The target is the pyrroloquinoline quinone biosynthesis peptide chaperone PqqD, from Alphaproteobacteria.

Target sequence: MRPEIAAGSVPRLPRHVKLRHDKARDRWLILVPERVLVPDDTAVAVLSRVDGTRSVQEIAEDLAQTYQAPVDVILKDSVALLQDLADKGFLAVTEANHA

Starting nanobody (VHH), numbered sequentially along the chain: EVQLVESGGGLVQPGGSLRLSCAASGFTFSDYTMYWVRQAPGKGLEWVATIYPYDDDTYYVDSVKGRFTISRDNAKKSLYLQMNSLRAEDTAVYYCARMDPSPDSEYTGVEPFQYRGQGTLVTVSS

Backbone model:
């Protein structure tokens, strides 16, 4: 079952998914068991903030402040990116703590 | 030049065991994710097992989970696949592989197993 990603979702990388810096080519990689993916800069910015504790909304607010960009645009793009990864089995969701 | 040389294949009865080896050279073996993949006669490549560098975390295709064990020895630059409880459907040429990311790939792309050896044949037959 792949989770539905929304602003309130708390994403995390499953153990089998690693975000790793390739020092030789100065770029980031997403390692999954059967392949290696090359994320773009936007994907790296979002995924480096995925920690299993912050909601997508909180990640988007951090990015909006850091890049001085509209939070609603960043939120929409972040949800789309994370939903795509979730659909492929490369992202999990931790339920938000308490109500 | 990257070289991978598989060995240890052979004919074995169902329920038997084999241990495959792969000798690696031409790259910093300890820094790379290493893979076993296989190709049954007339079929495409199937991913079998992965071992990550540094933490040696391992993952398997469901059909071999619990029967096969991937391991590595960085000092010997060698990769291994212990295959137990072999079945007829495990018959294939087995390849040791290293995958580099495609320069044109998106983060969600599928990458072929670009660096692999000539393979070692495993035949499981009564």
């Amino acid at each position: 079952m792949r989770p539905e990603i929304a602003a309130g979702s708390v994403p995390r990388l499953p153990r089998h998914v690693k975000l790793r810096h390739d020092k030789a080519r100065d770029r980031w990689l997403i390692l999954v068991p059967e392949r290696v993916l090359v994320p773009d800069d936007t994907a790296v910015a979002v995924l480096s903030r995925v920690d299993g504790t912050r909601s997508v909304q909180e990640i988007a607010e951090d990015l909006a402040q850091t890049y001085q960009a509209p939070v609603d645009v960043i939120l929409k793009d972040s949800v789309a990116l994370l939903q795509d990864l979730a659909d492929k089995g490369f992202l999990a969701v931790t339920e938000a703590n308490h109500a | 030049e990257v070289q991978l040389v598989e060995s240890g294949g052979g004919l074995v009865q169902p329920g038997g065991s084999l241990r495959l080896s792969c000798a690696a050279s031409g790259f910093t073996f300890s820094d790379y994710t290493m893979y076993w993949v296989r190709q049954a006669p007339g079929k495409g490549l199937e991913w079998v097992a992965t071992i990550y560098p540094y933490d040696d975390d391992t993952y398997y295709v469901d059909s071999v989970k619990g029967r096969f064990t991937i391991s590595r020895d960085n000092a010997k630059k060698s990769l291994y696949l212990q295959m137990n409880s072999l079945r007829a459907e495990d018959t294939a040429v087995y390849y040791c592989a290293r995958m580099d990311p495609s320069p044109d790939s998106e983060y969600t792309g599928v990458e072929p197993f670009q660096y692999r050896g000539q393979g070692t044949l495993v035949t499981v037959s009564s």

All structures and binding effects described here are computed predictions, so experiments could tell a different story.

## Variant 1: Y52E

The starting nanobody has no reliably modelled position on the target, so its CDR2 residue Y52 has no assignable contacts. What happens when Y52E trades this aromatic ring for a negative charge?

Prediction: The variant is expected to be a weaker binder, and the starting design remains the baseline. Its placement is also uncertain, so contacts cannot explain the loss.

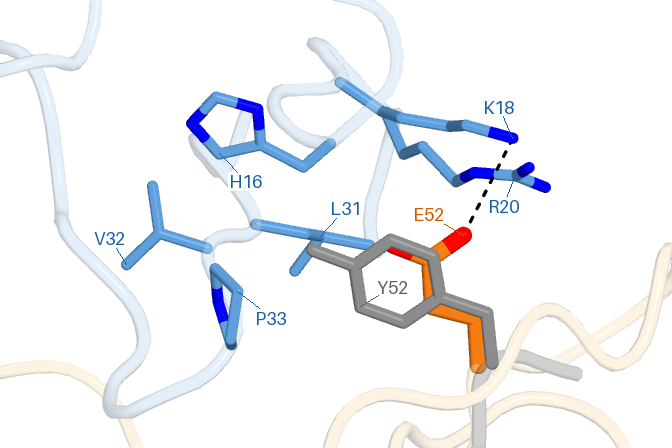
Y52E near target H16, K18, L31 and P33, with the old side chain in gray, the new one in orange and target residues in blue. The close-ups each come from a single predicted structure, whose polar contacts are dashed; the text follows the consensus of the predictions, so the two can differ.

## Variant 2: T108R

Binder T108 lies in CDR3, with no established partner. How does the long, positively charged side chain of T108R affect binding?

Prediction: The edit is predicted to be neutral and is not kept. R108 makes no lasting contact with the target, which may be why its charge matters little.

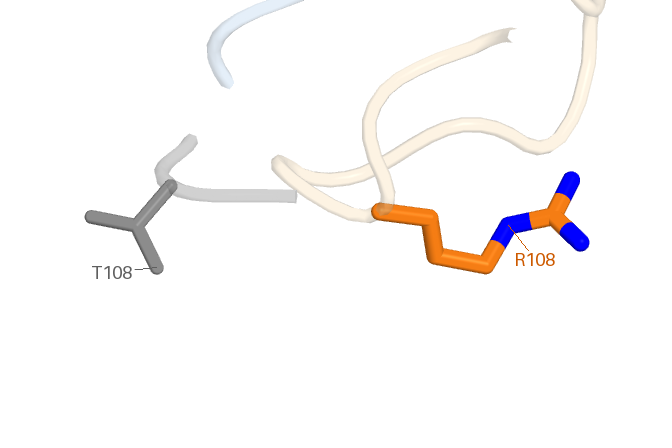
T108R, with the old binder overlaid on the new pose and no target residue near enough to draw.

## Variant 3: D57Q

D57Q replaces an acid in CDR2, whose contacts are unresolved, with a longer, uncharged amide. What does this do to affinity?

Prediction: It is expected to reduce affinity, so D57 stays. The charge or short reach of aspartate may be useful, though there is no dependable structure of the variant to confirm this.

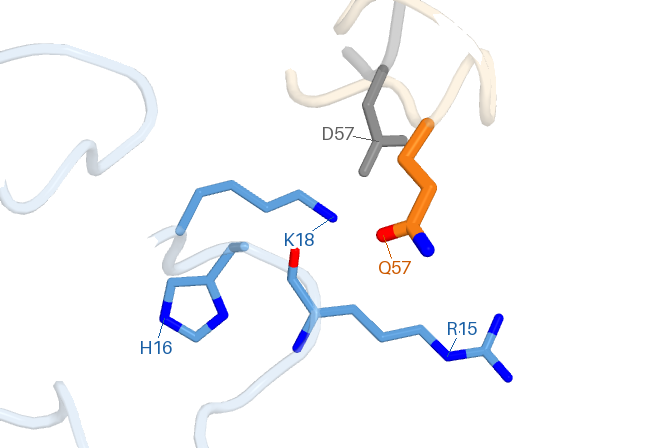
D57Q beside target R15, H16 and K18.

## Variant 4: D55W

Binder D55 is another CDR2 acid without defined contacts. How does the design fare when D55W puts a large aromatic group there?

Prediction: D55W is predicted to be deleterious and is dropped. Either lost charge or added bulk could be responsible, but the complex is too uncertain to say which.

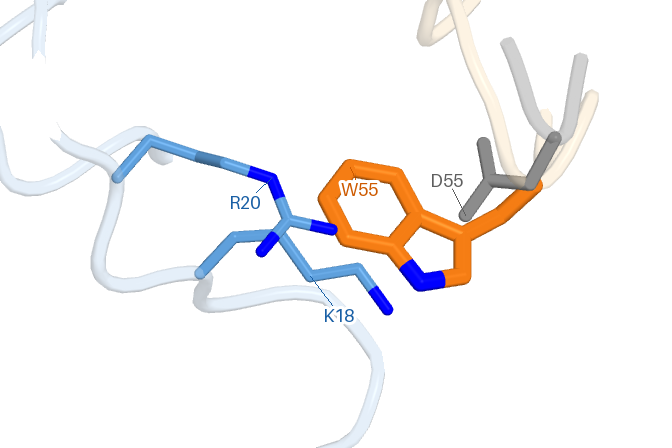
D55W beside target K18 and R20.

## Variant 5: Y107I

In CDR3, Y107I exchanges a tyrosine with no known partners for a smaller, branched hydrophobic residue. Does binding change?

Prediction: The swap is predicted to be tolerated, with no clear gain, and the baseline keeps Y107. The nanobody still cannot be placed reliably, leaving no contacts to interpret.

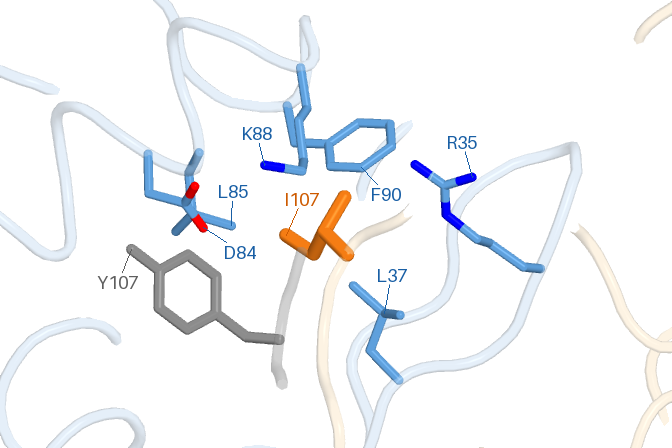
Y107I among target R35, L37, K88 and F90, with the old binder overlaid on the new pose.

## Variant 6: M99Q

Binder M99 sits near the start of CDR3, its contacts likewise undetermined. What follows when M99Q substitutes a polar side chain of similar length?

Prediction: M99Q is predicted to strengthen binding and enters the baseline. The nanobody now takes a defined position, with Q99 resting against target V36. An amide may suit this target strand because it can both pack and form hydrogen bonds, although the V36 contact alone does not establish that.

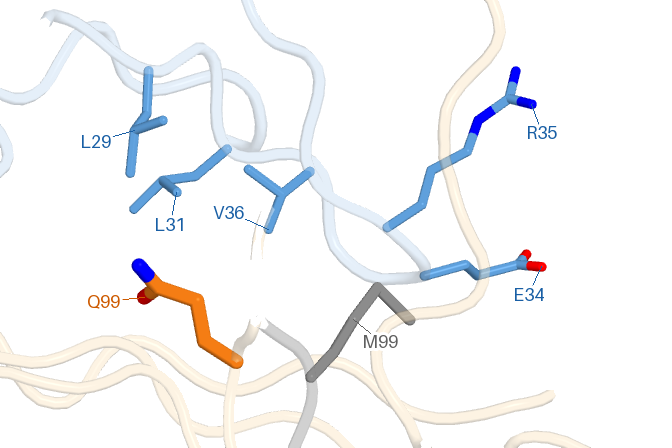
M99Q with target L29, L31, E34, R35 and V36.

## Variant 7: Q99L

Q99 in CDR3 lies against the hydrophobic target residue V36. What is the effect of making it nonpolar with Q99L?

Prediction: A weaker binder is expected, so Q99 is retained. With leucine, the placement becomes uncertain again. Since methionine and leucine both trail glutamine, the polar amide probably offers something that hydrophobic packing does not.

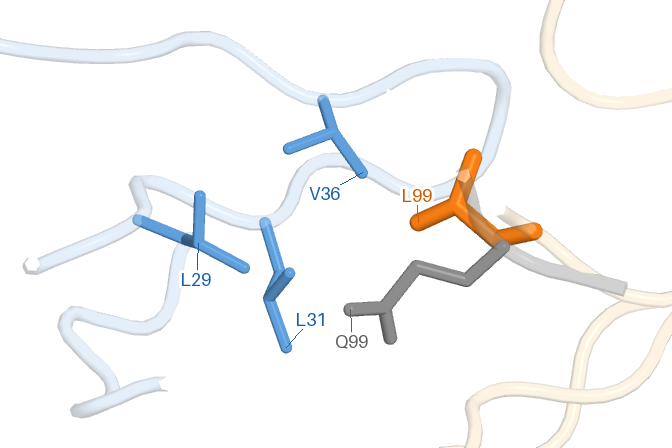
Q99L with target L29, L31 and V36.

## Variant 8: D57E

In the baseline, D57 of CDR2 forms salt bridges with target R15 and K18. D57E keeps the charge and adds one methylene group. How does it compare?

Prediction: The edit is predicted to weaken binding and is set aside. E57 keeps both salt bridges and also leans on target R15, so the contacts do not explain the loss. Glutamine and glutamate both fall short here, suggesting that the shorter, less flexible aspartate fits better.

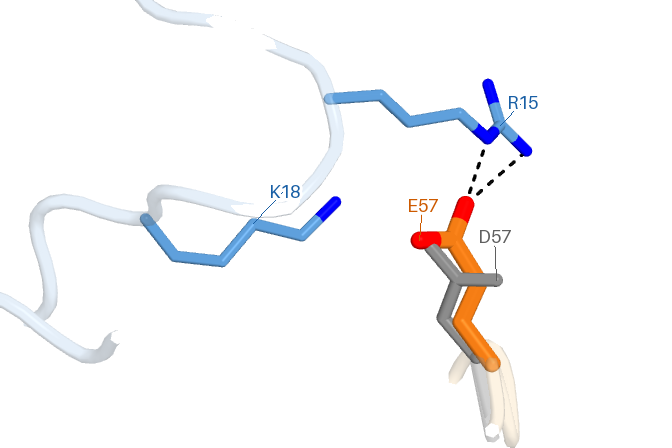
D57E next to target R15 and K18.

## Variant 9: T50L

T50 in CDR2 sits against target P33 and hydrogen-bonds to its backbone. What comes of T50L, which introduces a larger, purely hydrophobic side chain?

Prediction: T50L is predicted to be severely damaging, and T50 stays. The complex loses its defined arrangement. Leucine has no hydroxyl for the hydrogen bond and may also crowd the target loop at P33.

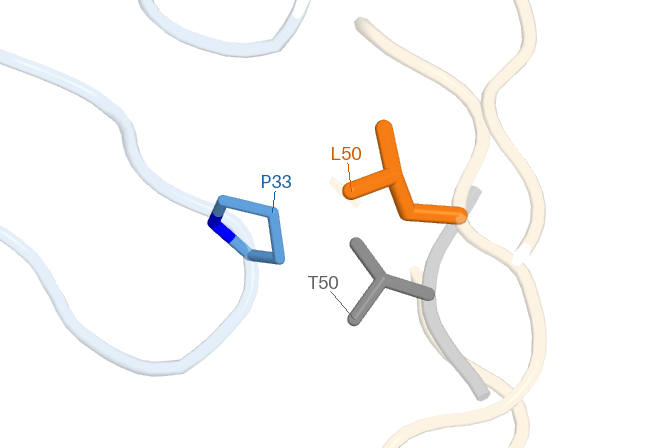
T50L next to target P33.

## Variant 10: Y52W

Y52 in CDR2 now contacts target H16, K18 and L31, and hydrogen-bonds to the backbones of H16 and L31. How does a different aromatic residue, through Y52W, perform?

Prediction: This variant is expected to be a much weaker binder and is not carried forward. No reliable binding position remains. The larger indole probably cannot reproduce the fit of the tyrosine ring and its hydroxyl.

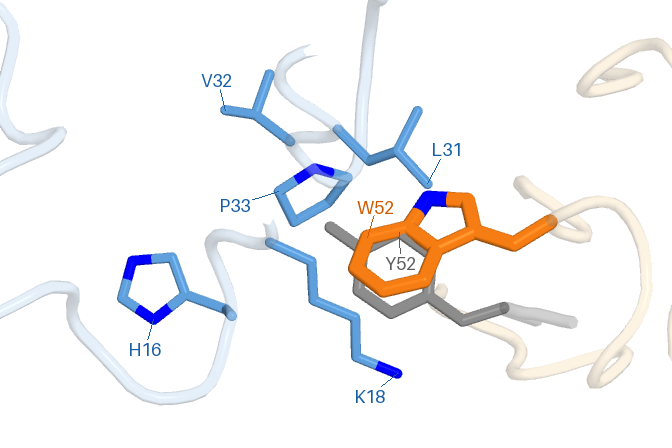
Y52W among target H16, K18, L31, V32 and P33.

## Variant 11: S102G

S102 in CDR3 only grazes target V38. What happens when S102G removes its side chain?

Prediction: Affinity is expected to stay about the same, and the baseline keeps S102. The G102 backbone hydrogen-bonds to target R27, while binder P112 gains contact with target V36. The serine side chain may contribute little, or glycine's flexibility may offset the new contacts.

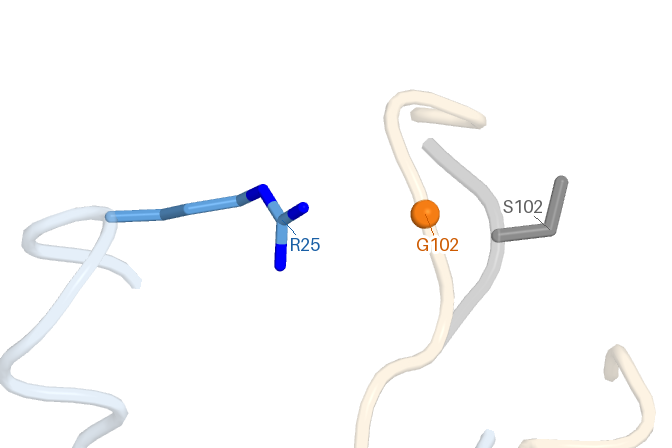
S102G shown with target R25.

## Variant 12: Y35R

Binder Y35, in CDR1, makes only slight contact with target P33 and V36. What does a flexible, positively charged residue do here in Y35R?

Prediction: Y35R is expected to reduce affinity and is discarded. The new arginine nevertheless hydrogen-bonds to the backbones of target V32 and P33, and binder framework residue W47 gains a bond to the P33 backbone. These gains do not account for the result; one possibility is the cost of partly burying a charge.

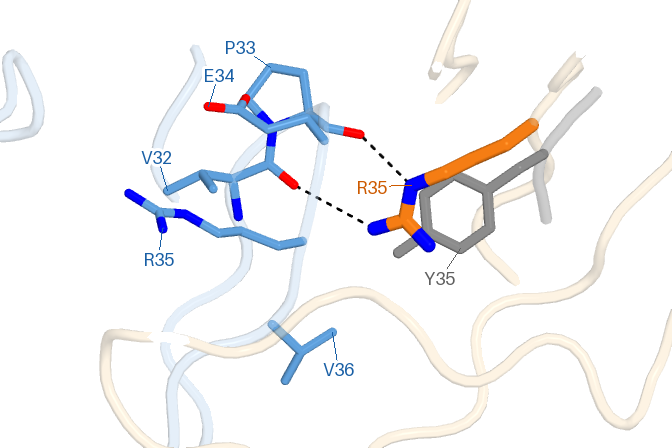
Binder edit Y35R alongside target V32, P33, E34, R35 and V36.

## Variant 13: G109R

G109 in CDR3 brushes target R35, V36 and L37. How does binding respond when G109R replaces the smallest residue with a long, basic one?

Prediction: The edit is predicted to be beneficial and joins M99Q in the baseline. R109 has no persistent target contact, but the nanobody shifts. Binder Y32 gains a hydrogen bond to target R25, binder Y35 meets target E34, and binder Q99 bonds to the E34 backbone, while binder D100 loses its salt bridge with target R25. The benefit therefore seems indirect, perhaps because replacing glycine changes the loop's preferred shape.

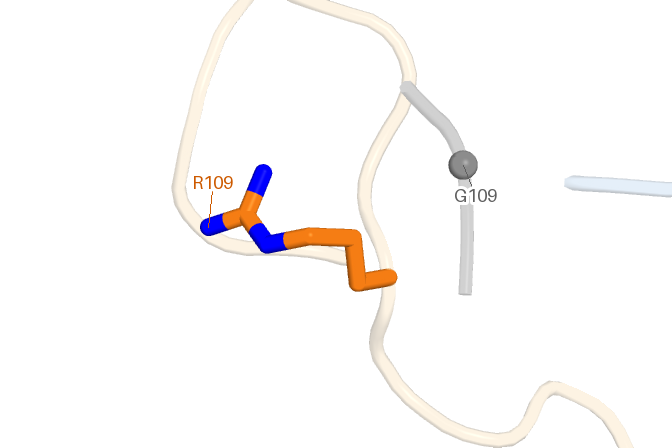
G109R, with the old binder superimposed on the new pose and no target residue close enough to show.

## Variant 14: Y52N

Y52 in CDR2 now rests against target K18, L31, V32 and P33, still bonding to the H16 and L31 backbones. What results from Y52N, which offers a small hydrogen-bonding amide?

Prediction: Y52N is predicted to weaken binding sharply, so Y52 remains. The variant has no trustworthy placement. Glutamate, tryptophan and asparagine all do worse here, suggesting that the site favors tyrosine's particular combination of ring, reach and hydroxyl.

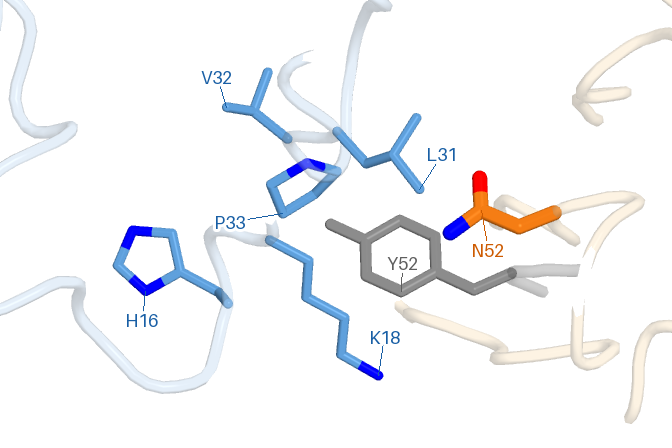
Y52N among target H16, K18, L31, V32 and P33.

## Variant 15: D104V

D104 in CDR3 is in marginal contact with target L37 and V38. What is the effect of D104V, which turns this acid into a small, branched hydrophobic residue?

Prediction: D104V is expected to enhance affinity greatly and becomes part of the baseline. V104 nestles against target L37 and P39, and its backbone hydrogen-bonds to that of target V38. Valine likely suits this nonpolar patch better than a charge does, and its preference for extended backbones may help it pair with the target strand. That apparently outweighs two losses: the salt bridge from binder D57 to target R15, and the hydrogen bond from binder Q99 to the target V36 backbone.

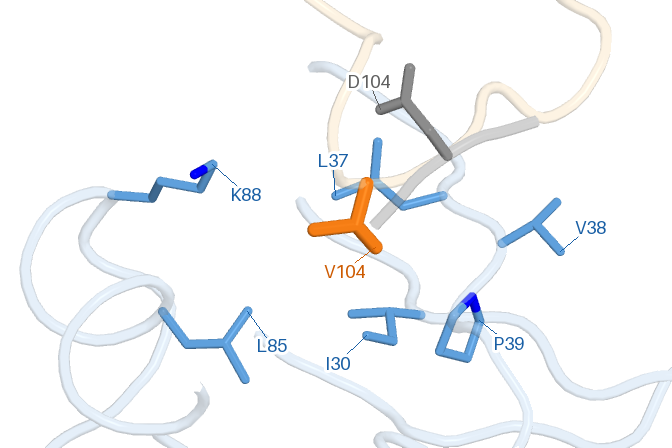
D104V with target residues including L37, V38 and P39.

## Variant 16: Y59V

Y59 in CDR2 lies against target H16 and P33 and hydrogen-bonds to the backbone of target R15. How does the more compact Y59V fare?

Prediction: A far weaker binder is expected, and Y59 is kept. V59 still touches H16 and P33 but lacks the hydrogen bond. Binder Y52 loses its bond to target L31 and its contact with P33, and binder Q99 loses contact with target R35, although binder D57 regains its bridge to target R15. Tyrosine may thus both anchor this loop and steady the surrounding interface.

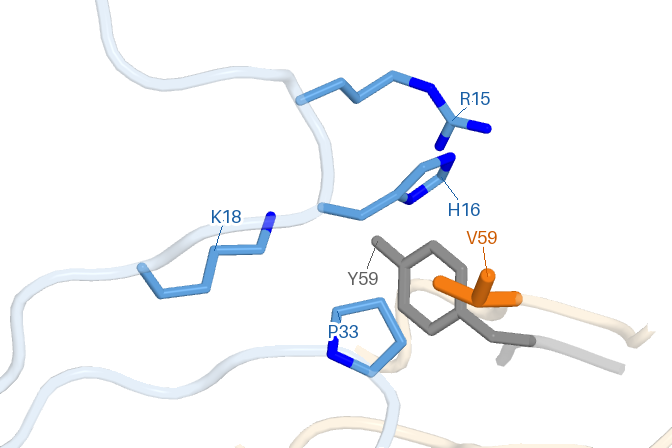
Y59V beside target R15, H16, K18 and P33.

## Variant 17: Y54K

Y54 in CDR2 just skims target R20. What happens when Y54K puts a lysine in its place?

Prediction: The edit is predicted to be highly deleterious, leaving the baseline unchanged. The nanobody no longer settles into a clear position. The faint original contact explains little, but repulsion between lysine and target R20 is plausible.

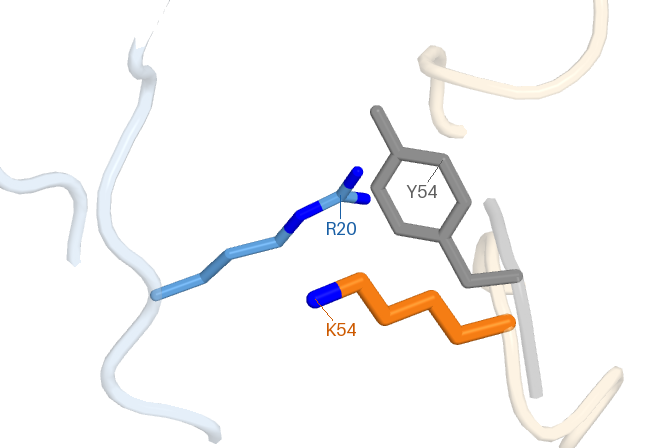
Y54K beside target R20.

## The resulting design

The best design carries M99Q, D104V and G109R. It is expected to be a much stronger binder than the starting nanobody, and its interface is modelled with moderate confidence.

Final sequence: EVQLVESGGGLVQPGGSLRLSCAASGFTFSDYTMYWVRQAPGKGLEWVATIYPYDDDTYYVDSVKGRFTISRDNAKKSLYLQMNSLRAEDTAVYYCARQDPSPVSEYTRVEPFQYRGQGTLVTVSS

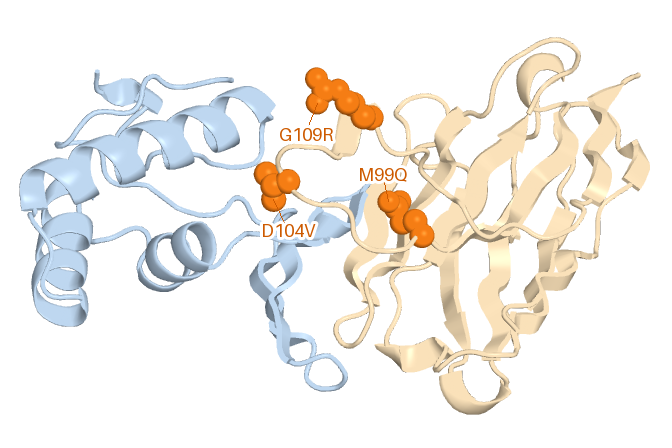
The whole final complex, with the target in pale blue, the binder in pale orange and side chains that differ from the start as orange spheres.

## What PqqD wants from a binder

In CDR2, the predictions favor hydroxyl-bearing side chains that both pack and bond to the target backbone: binder T50 at target P33, Y52 at target H16 and L31, and Y59 at target R15. They also favor short acids facing the basic patch, with binder D55 bridging to target K18 and R20, and binder D57 to K18. Outside this loop, binder Y35 and W47 cover target E34, and binder Y32 bonds to target R25.

In CDR3, the predictions favor following the target from E34 to P39. Binder Q99 supplies a polar amide, P101 and V104 supply compact hydrophobic surfaces, and S102 and V104 pair backbone to backbone with the target strand. Binder Y107, V110 and P112 gather around target R35. Arginine is preferred to glycine at binder position 109, apparently for an indirect effect.

The predictions argue against replacing the CDR2 hydroxyls or aspartates, even with similar residues, against positive charge at binder positions 35 and 54, and against a nonpolar residue at 99. Added contacts alone do not guarantee better predicted binding.